# Editing a minibinder against a DUF488 domain-containing protein

A site built largely from loops poses a mixed chemical problem. On this DUF488 domain-containing protein from Alphaproteobacteria, aromatic rings lie among hydroxyl groups, charged side chains and exposed backbone. A binder has to cover nonpolar surface while compensating the polar groups it shields from water.

Target sequence: MTKIFTIGFSGKKPEVFLEVLNAGRISCVWDIRLWRQSTYVPYYNGDNLAAVLGNRYEYHPDFSPSCDFLANYKDKKLAWSEFEQKYRELLNVRNPLQKCAVEKLNRICLLCTEKTADMCHRRLAAEYIASQIPDIEIVHL

Starting binder, a helical minibinder of 64 residues: QTLEEQIEEAKALLREVIEAYAERDPETAYIARFFLEDLENGDVDYLPMDMILSVLREFLAAAQ

Modelled complex:
């Protein structure tokens, strides 16, 4: 049984974030954010996470939403159901698992921003992986 | 300034940044929307409020 995890950093101080990853024995954080740099909380910038996590951090933009529908969703110009449809279509077109070895998936953690996974592309990305690979368990941190 | 006053000021400044940057810099507006939602939901204890207020004031100065 392959386990994949998701995590968002909202509401987590950096030490709590790292403790959660370590408790989950996360093999690699897959950062799936469209934008990884911010002046507000620099701890979670992609370059800092790469420095802190080393070979346990990877950027996977093939799982990132596109700018137009992400911005429109946050601006409340799209409903969640429309974002969800657009994001699923995007993953089907990109086919991001085509070259991925299944054993590399075990205990990866998909990273985005939102506090919970229910209205976040990280849940949809995890569900996409589970739709393509048998015997996937999804754990939202 | 109390934490509650900082939060209300940050919300107001975030709304201004969103409006000023929505068309010209969607990344800046998106990030501002994210933190506005955090503040509105009370998810504030991980946020460095003094730094956030300073950054927001810089964005608004640059937008004029």
């Amino acid at each position: 049984m392959t386990k994949i995890f998701t995590i968002g950093f909202s509401g987590k101080k950096p030490e709590v974030f790292l403790e959660v990853l370590n408790a989950g024995r996360i093999s690699c954080v897959w950062d799936i954010r469209l934008w990884r740099q911010s002046t507000y909380v620099p701890y979670y910038n992609g370059d800092n996470l790469a420095a802190v996590l080393g070979n346990r951090y990877e950027y996977h933009p093939d799982f990132s939403p596109s700018c137009d529908f992400l911005a429109n969703y946050k601006d409340k110009k799209l409903a969640w159901s429309e974002f969800e449809q657009k994001y699923r279509e995007l993953l089907n077109v990109r086919n991001p698992l085509q070259k991925c070895a299944v054993e590399k998936l075990n205990r990866i953690c998909l990273l985005c921003t939102e506090k919970t996974a229910d209205m976040c592309h990280r849940r949809l990305a995890a569900e996409y992986i589970a739709s393509q690979i048998p015997d996937i368990e999804i754990v939202h941190l | 300034q109390t934490l509650e006053e900082q939060i209300e000021e940050a919300k107001a400044l975030l709304r201004e940044v969103i409006e000023a940057y929505a068309e010209r810099d969607p990344e800046t507006a998106y990030i501002a929307r994210f933190f506005l939602e955090d503040l509105e939901n009370g998810d504030v204890d991980y946020l460095p409020m003094d730094m956030i207020l300073s950054v927001l004031r810089e964005f608004l100065a640059a937008a004029q």

Structures and outcomes here are computed, with each verdict resting on a modelled interface and none on a measurement. Every edit is to the binder, and each design is compared with the parent, meaning the best design so far. The starting binder cannot be placed reliably on the target, so its contacts are unknown.

## Design 1: glutamate 27 to leucine, tyrosine 46 to glutamine

Glu27 in the second helix loses its charge, and Tyr46, in the loop after that helix, loses its ring. The design scores below the parent. Its placement is uncertain, and neither edit can be singled out as the cause.

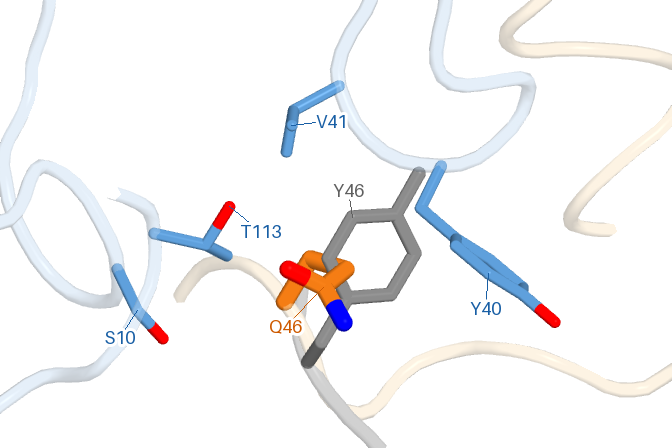
Tyrosine 46 to glutamine near target Ser10, Tyr40, Val41 and Thr113, with the parent overlaid on the new pose, the old side chain gray, the new one orange and target residues blue. In every panel, a dashed line is a polar contact in that particular model; the discussion ignores those that don't recur across predictions.

## Design 2: tyrosine 46 to proline

Proline replaces the loop's Tyr46, restricting the backbone and removing an amide hydrogen. Predicted affinity is lower. Without dependable contacts, either the missing aromatic group or the stiffer loop could be responsible.

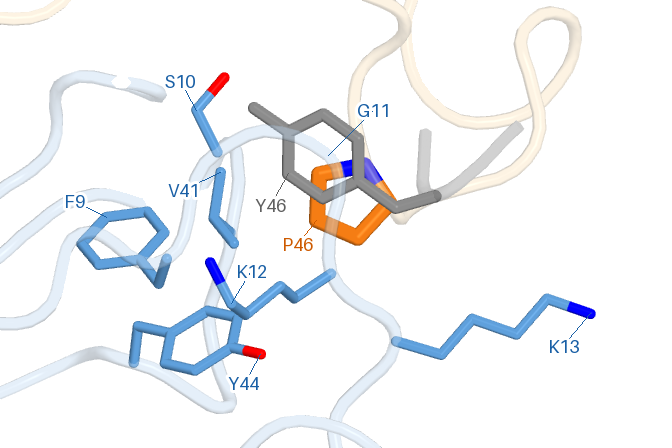
Tyrosine 46 to proline, with target Phe9 through Lys13, Val41 and Tyr44.

## Design 3: tyrosine 46 to leucine, proline 48 to alanine

Leucine keeps position 46 hydrophobic, while alanine frees the backbone at position 48 in the same loop. The pair is computed to be unfavorable. No clear binding geometry emerges to separate the effect of side-chain shape from that of flexibility.

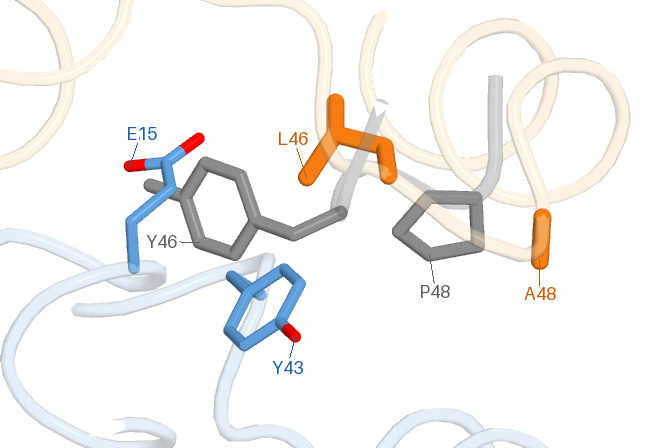
Tyrosine 46 to leucine and proline 48 to alanine near target Glu15 and Tyr43, with the parent overlaid.

## Design 4: proline 26 to tryptophan, arginine 33 to asparagine

In the second helix, a large indole replaces Pro26 and a short neutral amide replaces Arg33. This design underperforms in silico. Added bulk, lost charge or asparagine's weak preference for helices might matter, but the pose is too uncertain to tell.

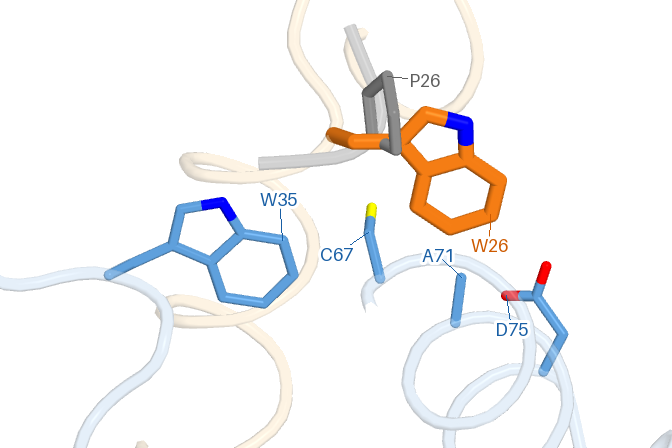
Proline 26 to tryptophan, with target Trp35, Cys67, Ala71 and Asp75.

## Design 5: glutamate 27 to tyrosine, tyrosine 46 to asparagine

The second helix gains an aromatic ring at position 27 as the loop gives one up at position 46. The result scores below the parent, again without a settled pose. One reading is that a ring on the helix cannot stand in for the one on the loop, although either edit could carry the cost.

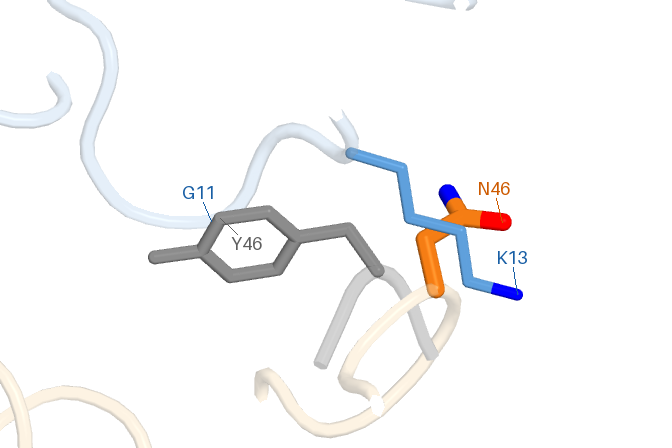
Tyrosine 46 to asparagine near target Gly11 and Lys13, with the parent overlaid.

## Design 6: tyrosine 30 to glutamine

Glutamine preserves hydrogen-bonding capacity at Tyr30 in the second helix but removes its flat face. The edit is predicted to destabilize the complex. No contacts can be assigned, though the result suggests that polarity alone does not replace this tyrosine.

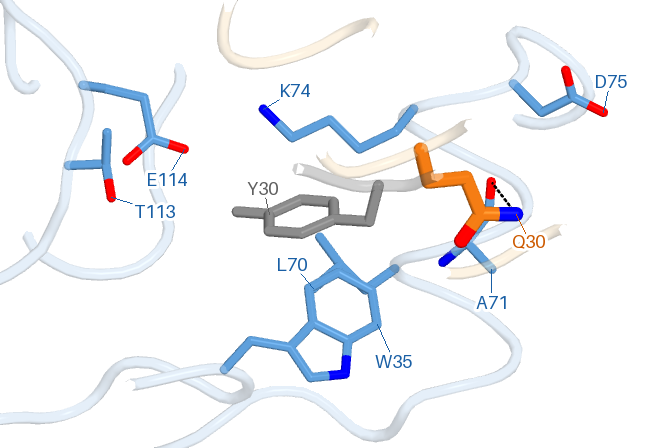
Tyrosine 30 to glutamine, with target Trp35, Leu70, Lys74, Thr113 and Glu114.

## Design 7: leucine 47 to phenylalanine

The loop residue Leu47 becomes larger and aromatic. Predicted affinity is lower than the parent's. A rigid ring may fit this loop less easily, but there is no trustworthy pose in which to check.

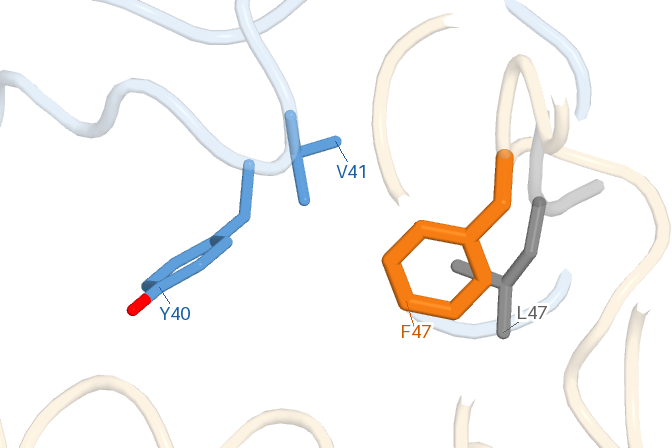
Leucine 47 to phenylalanine, with target Tyr40 and Val41.

## Design 8: tyrosine 46 to leucine

Leucine replaces Tyr46, this time with Pro48 intact. The edit is computed to be unfavorable, and placement remains unresolved. All the designs lacking this tyrosine have fallen below the parent, suggesting that its ring or hydroxyl supplies something beyond simple hydrophobicity.

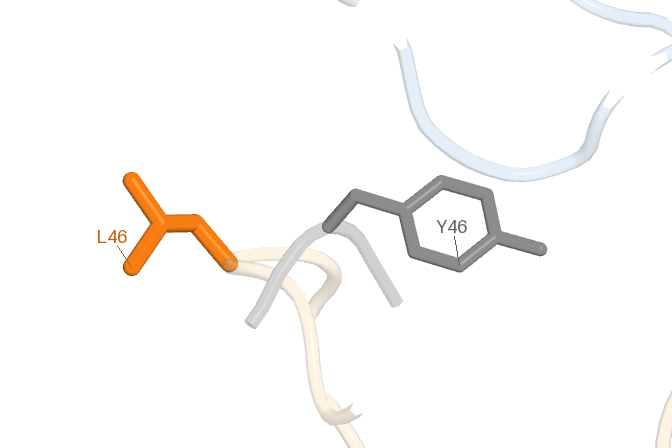
Tyrosine 46 to leucine, with the parent overlaid and no target residue close enough to draw.

## Design 9: phenylalanine 34 to serine, aspartate 45 to lysine

Phe34 in the second helix shrinks to a small polar residue, and the charge at loop position 45 is reversed. The combination underperforms in silico. Lost nonpolar surface and altered electrostatics are both plausible causes, with no reliable contacts to distinguish them.

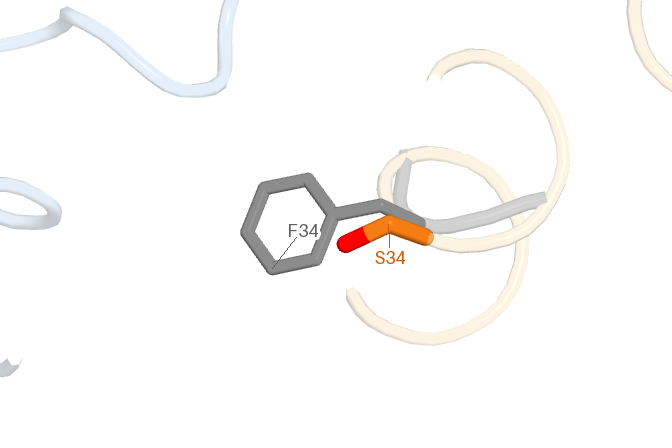
Phenylalanine 34 to serine, with the parent overlaid and no target residue within drawing range.

## Design 10: leucine 56 to phenylalanine

Leu56 in the third helix gives way to a bulkier ring. The design scores below the parent, which is still the starting sequence. Crowding is a possible reason, though the uncertain pose cannot confirm it.

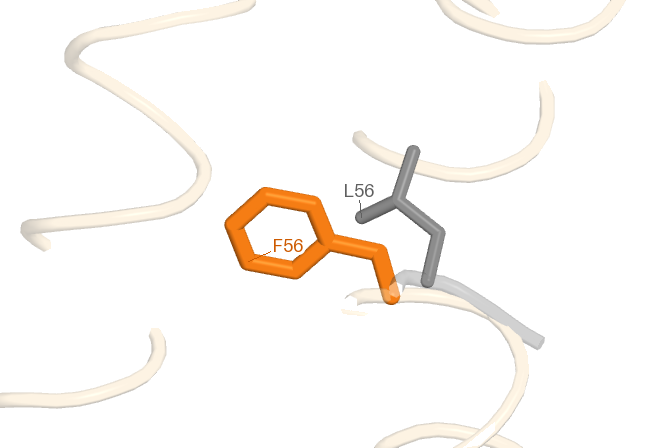
Leucine 56 to phenylalanine, with the parent overlaid and no target residue near enough to show.

## Design 11: isoleucine 52 to valine

Ile52 in the third helix is shortened by one carbon while staying branched and nonpolar. Predicted affinity is essentially unchanged, and the edit is not kept. The model does now place Val52 against target Tyr40, but that contact brings no clear advantage.

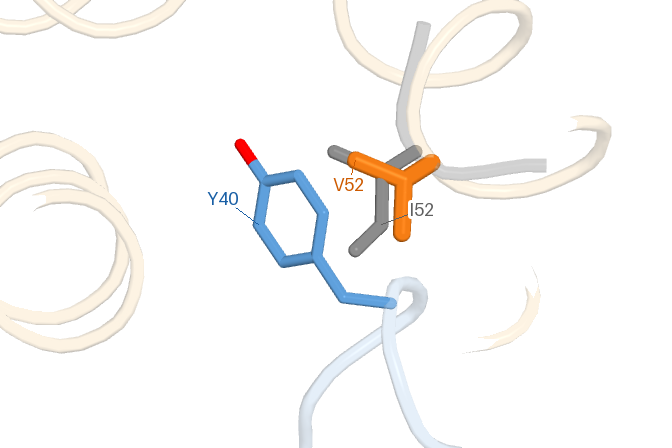
Isoleucine 52 to valine, with target Tyr40.

## Design 12: phenylalanine 35 to valine

Phe35 in the second helix is exchanged for a compact, branched side chain. The design scores far above the parent and takes its place.

Val35 rests against target Tyr40 in a well-defined complex. A likely explanation is that phenylalanine fills space the target's ring needs, whereas valine leaves room while still offering a nonpolar surface. Where a target presents a large side chain, removing binder atoms can improve the fit.

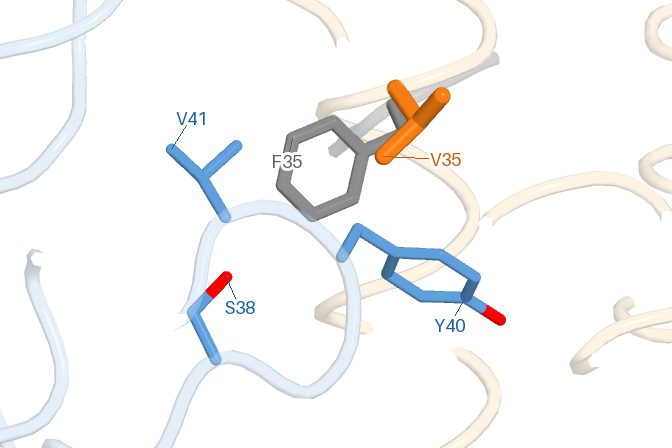
Phenylalanine 35 to valine, with target Ser38, Tyr40 and Val41.

## Design 13: isoleucine 31 to aspartate

Ile31, one helical turn from Val35, lies against target Tyr40 and is replaced by a short, negatively charged residue. Predicted affinity is much higher, and Asp31 joins Val35 in the parent.

Asp31 still touches target Tyr40, but it also contacts Ser38 and forms hydrogen bonds to that serine and to the backbone of Thr39. The carboxylate probably satisfies polar groups on this target loop that isoleucine can only cover. The wider interface shifts too: binder Leu14 reaches target Tyr40, and binder Pro26 meets target Cys67 and Ala71. Meanwhile binder Tyr30 leaves target Leu70, and binder Phe34 leaves target Lys74 and Glu114.

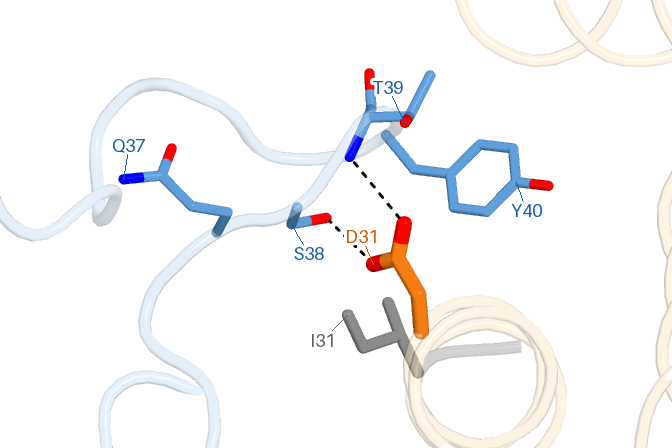
Isoleucine 31 to aspartate, with target Gln37, Ser38, Thr39 and Tyr40.

## Design 14: phenylalanine 59 to glutamine

Phe59 in the third helix, which has no consistent contact with the target, becomes a polar amide. The design scores level with the parent, so phenylalanine stays.

Gln59 touches target Tyr40 and forms a hydrogen bond with it. Among other shifts, binder Asp31 gains a hydrogen bond to target Thr39, while binder Val55 loses contact with that threonine. The new bonds may only repay the cost of taking polar groups out of water.

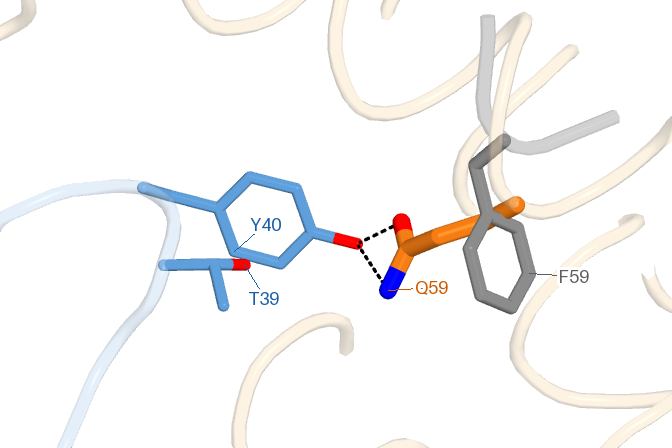
Phenylalanine 59 to glutamine, with target Thr39 and Tyr40.

## Design 15: phenylalanine 34 to methionine, methionine 51 to arginine

Phe34, which contacts target Phe9, Ser38, Val41 and Thr113, becomes a flexible methionine. Met51 in the third helix, which lies against target Tyr40 and Pro42, becomes arginine. Together they are computed to be about neutral, and the parent is retained.

Met34 keeps target Thr113 and adds Glu114 but gives up the ring's other partners, and binder Tyr30 loses its hydrogen bond to Thr113. Arg51 keeps target Pro42 and bonds to the Thr39 backbone. A loss at one position may offset a gain at the other, or both edits may matter little.

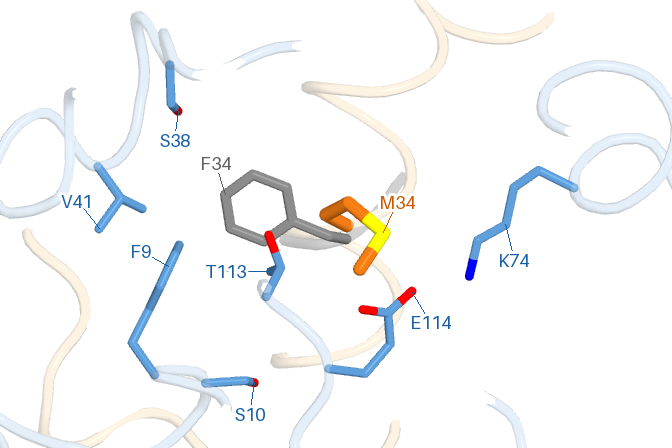
Phenylalanine 34 to methionine, with target Phe9, Ser38, Val41, Thr113 and Glu114.

## Design 16: methionine 51 to arginine, leucine 56 to alanine

Arginine again replaces Met51 beside target Tyr40 and Pro42, while Leu56, also touching Tyr40, is cut back to alanine. This design outperforms the parent in silico, and both edits are carried forward.

Arg51 forms a hydrogen bond to the target's Thr39 backbone and lies along Pro42. Ala56 only grazes target Tyr40, but binder Ala32 now touches that ring, and binder Phe59 meets both it and Thr39. The smaller residue may let the helices settle around the target loop while arginine secures its backbone. Neither edit is tested alone, so the credit belongs to the pair.

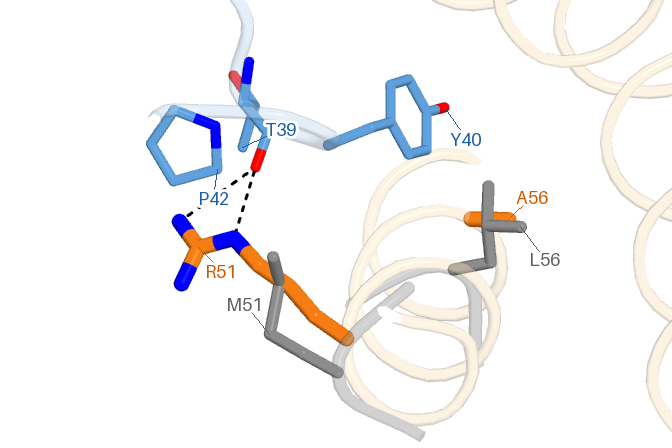
Methionine 51 to arginine and leucine 56 to alanine, with target Thr39, Tyr40 and Pro42.

## Design 17: arginine 51 to phenylalanine

An aromatic ring replaces Arg51, which contacts target Pro42 and the Thr39 backbone. The edit is predicted to destabilize the complex and is dropped.

Phe51 sits against target Tyr40 and Pro42, much as methionine does, but its side chain cannot donate a hydrogen bond. In this parent, the bond to the backbone appears to be worth more than additional nonpolar contact.

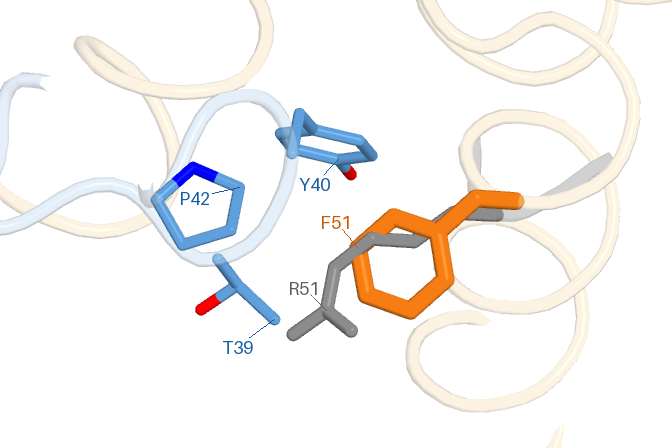
Arginine 51 to phenylalanine, with target Thr39, Tyr40 and Pro42.

## Design 18: valine 17 to phenylalanine, aspartate 31 to asparagine

Val17 in the first helix, at the very edge of target Tyr40, grows into a ring. Asp31, bonded to target Ser38 and the Thr39 backbone, becomes a neutral amide. Predicted affinity is lower, so the parent stands.

Phe17 still only brushes Tyr40. Asn31 stays against target Ser38 and Tyr40 but trades aspartate's hydrogen bonds for one to the Gln37 backbone. Binder Tyr30 loses its bond to target Thr113, and binder Phe34 parts from target Ser38 and Val41, although binder Glu37 gains a salt bridge to target Lys74. Disrupted bonding at position 31 is a plausible cause, but the added bulk at position 17 may also contribute.

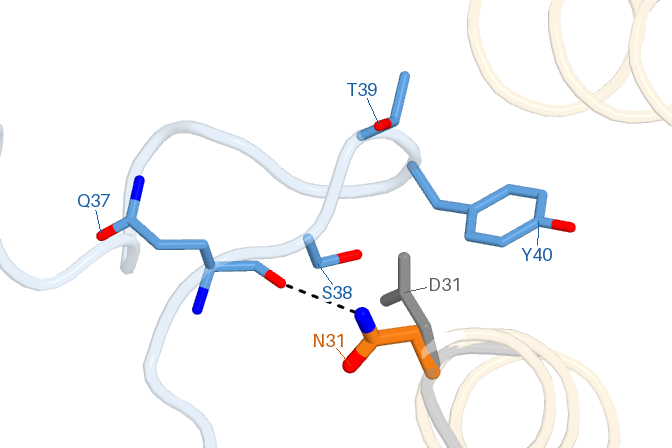
Aspartate 31 to asparagine, with target Gln37, Ser38, Thr39 and Tyr40.

## What this target wants from a binder

Design 16 is the best of the series and scores far above the start. It carries isoleucine 31 to aspartate, phenylalanine 35 to valine, methionine 51 to arginine and leucine 56 to alanine.

Final sequence: QTLEEQIEEAKALLREVIEAYAERDPETAYDARFVLEDLENGDVDYLPMDRILSVAREFLAAAQ

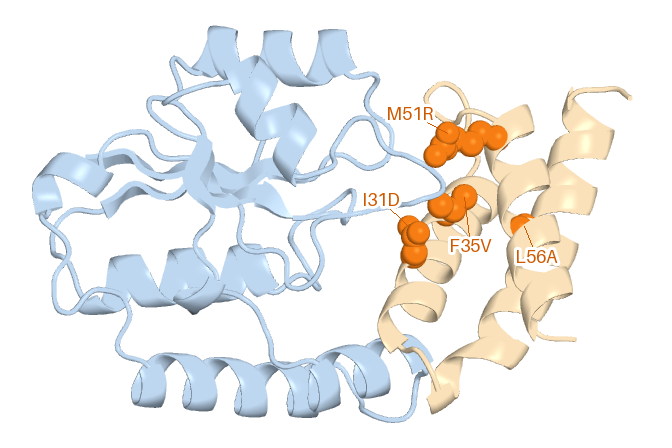
The whole final complex, with the target pale blue, the binder pale orange and side chains that differ from the start as orange spheres.

The predictions favor a roomy, mostly nonpolar pocket for target Tyr40, lined by binder Leu14, Ala32, Val35, Ile52, Val55 and Phe59. Position 35 does much better with a compact hydrophobic side chain, and alanine suits position 56 when paired with Arg51. At the rim, the models prefer hydrogen-bonding partners for the target loop: a carboxylate at position 31 for Ser38 and the Thr39 backbone, and arginine at position 51 for that same backbone.

Beyond the pocket, the models favor keeping the binder's aromatic residues. Tyr30 contacts target Trp35 and Lys74 and bonds to Thr113, Phe34 covers target Phe9, Ser38, Val41 and Thr113, and Tyr46 spans target Ser10 through Lys13 along with Val41 and Tyr44. Binder Glu23 and Asp43 form salt bridges with target Lys77 and Lys115 respectively, and binder Asp38 bonds to target Ser10, though no edit tests these acidic residues.

The predictions argue against phenylalanine at positions 35, 47, 51 and 56, and against giving up Tyr30 or Tyr46. They favor a binder that makes room for the target's tyrosine and satisfies the polar groups beside it.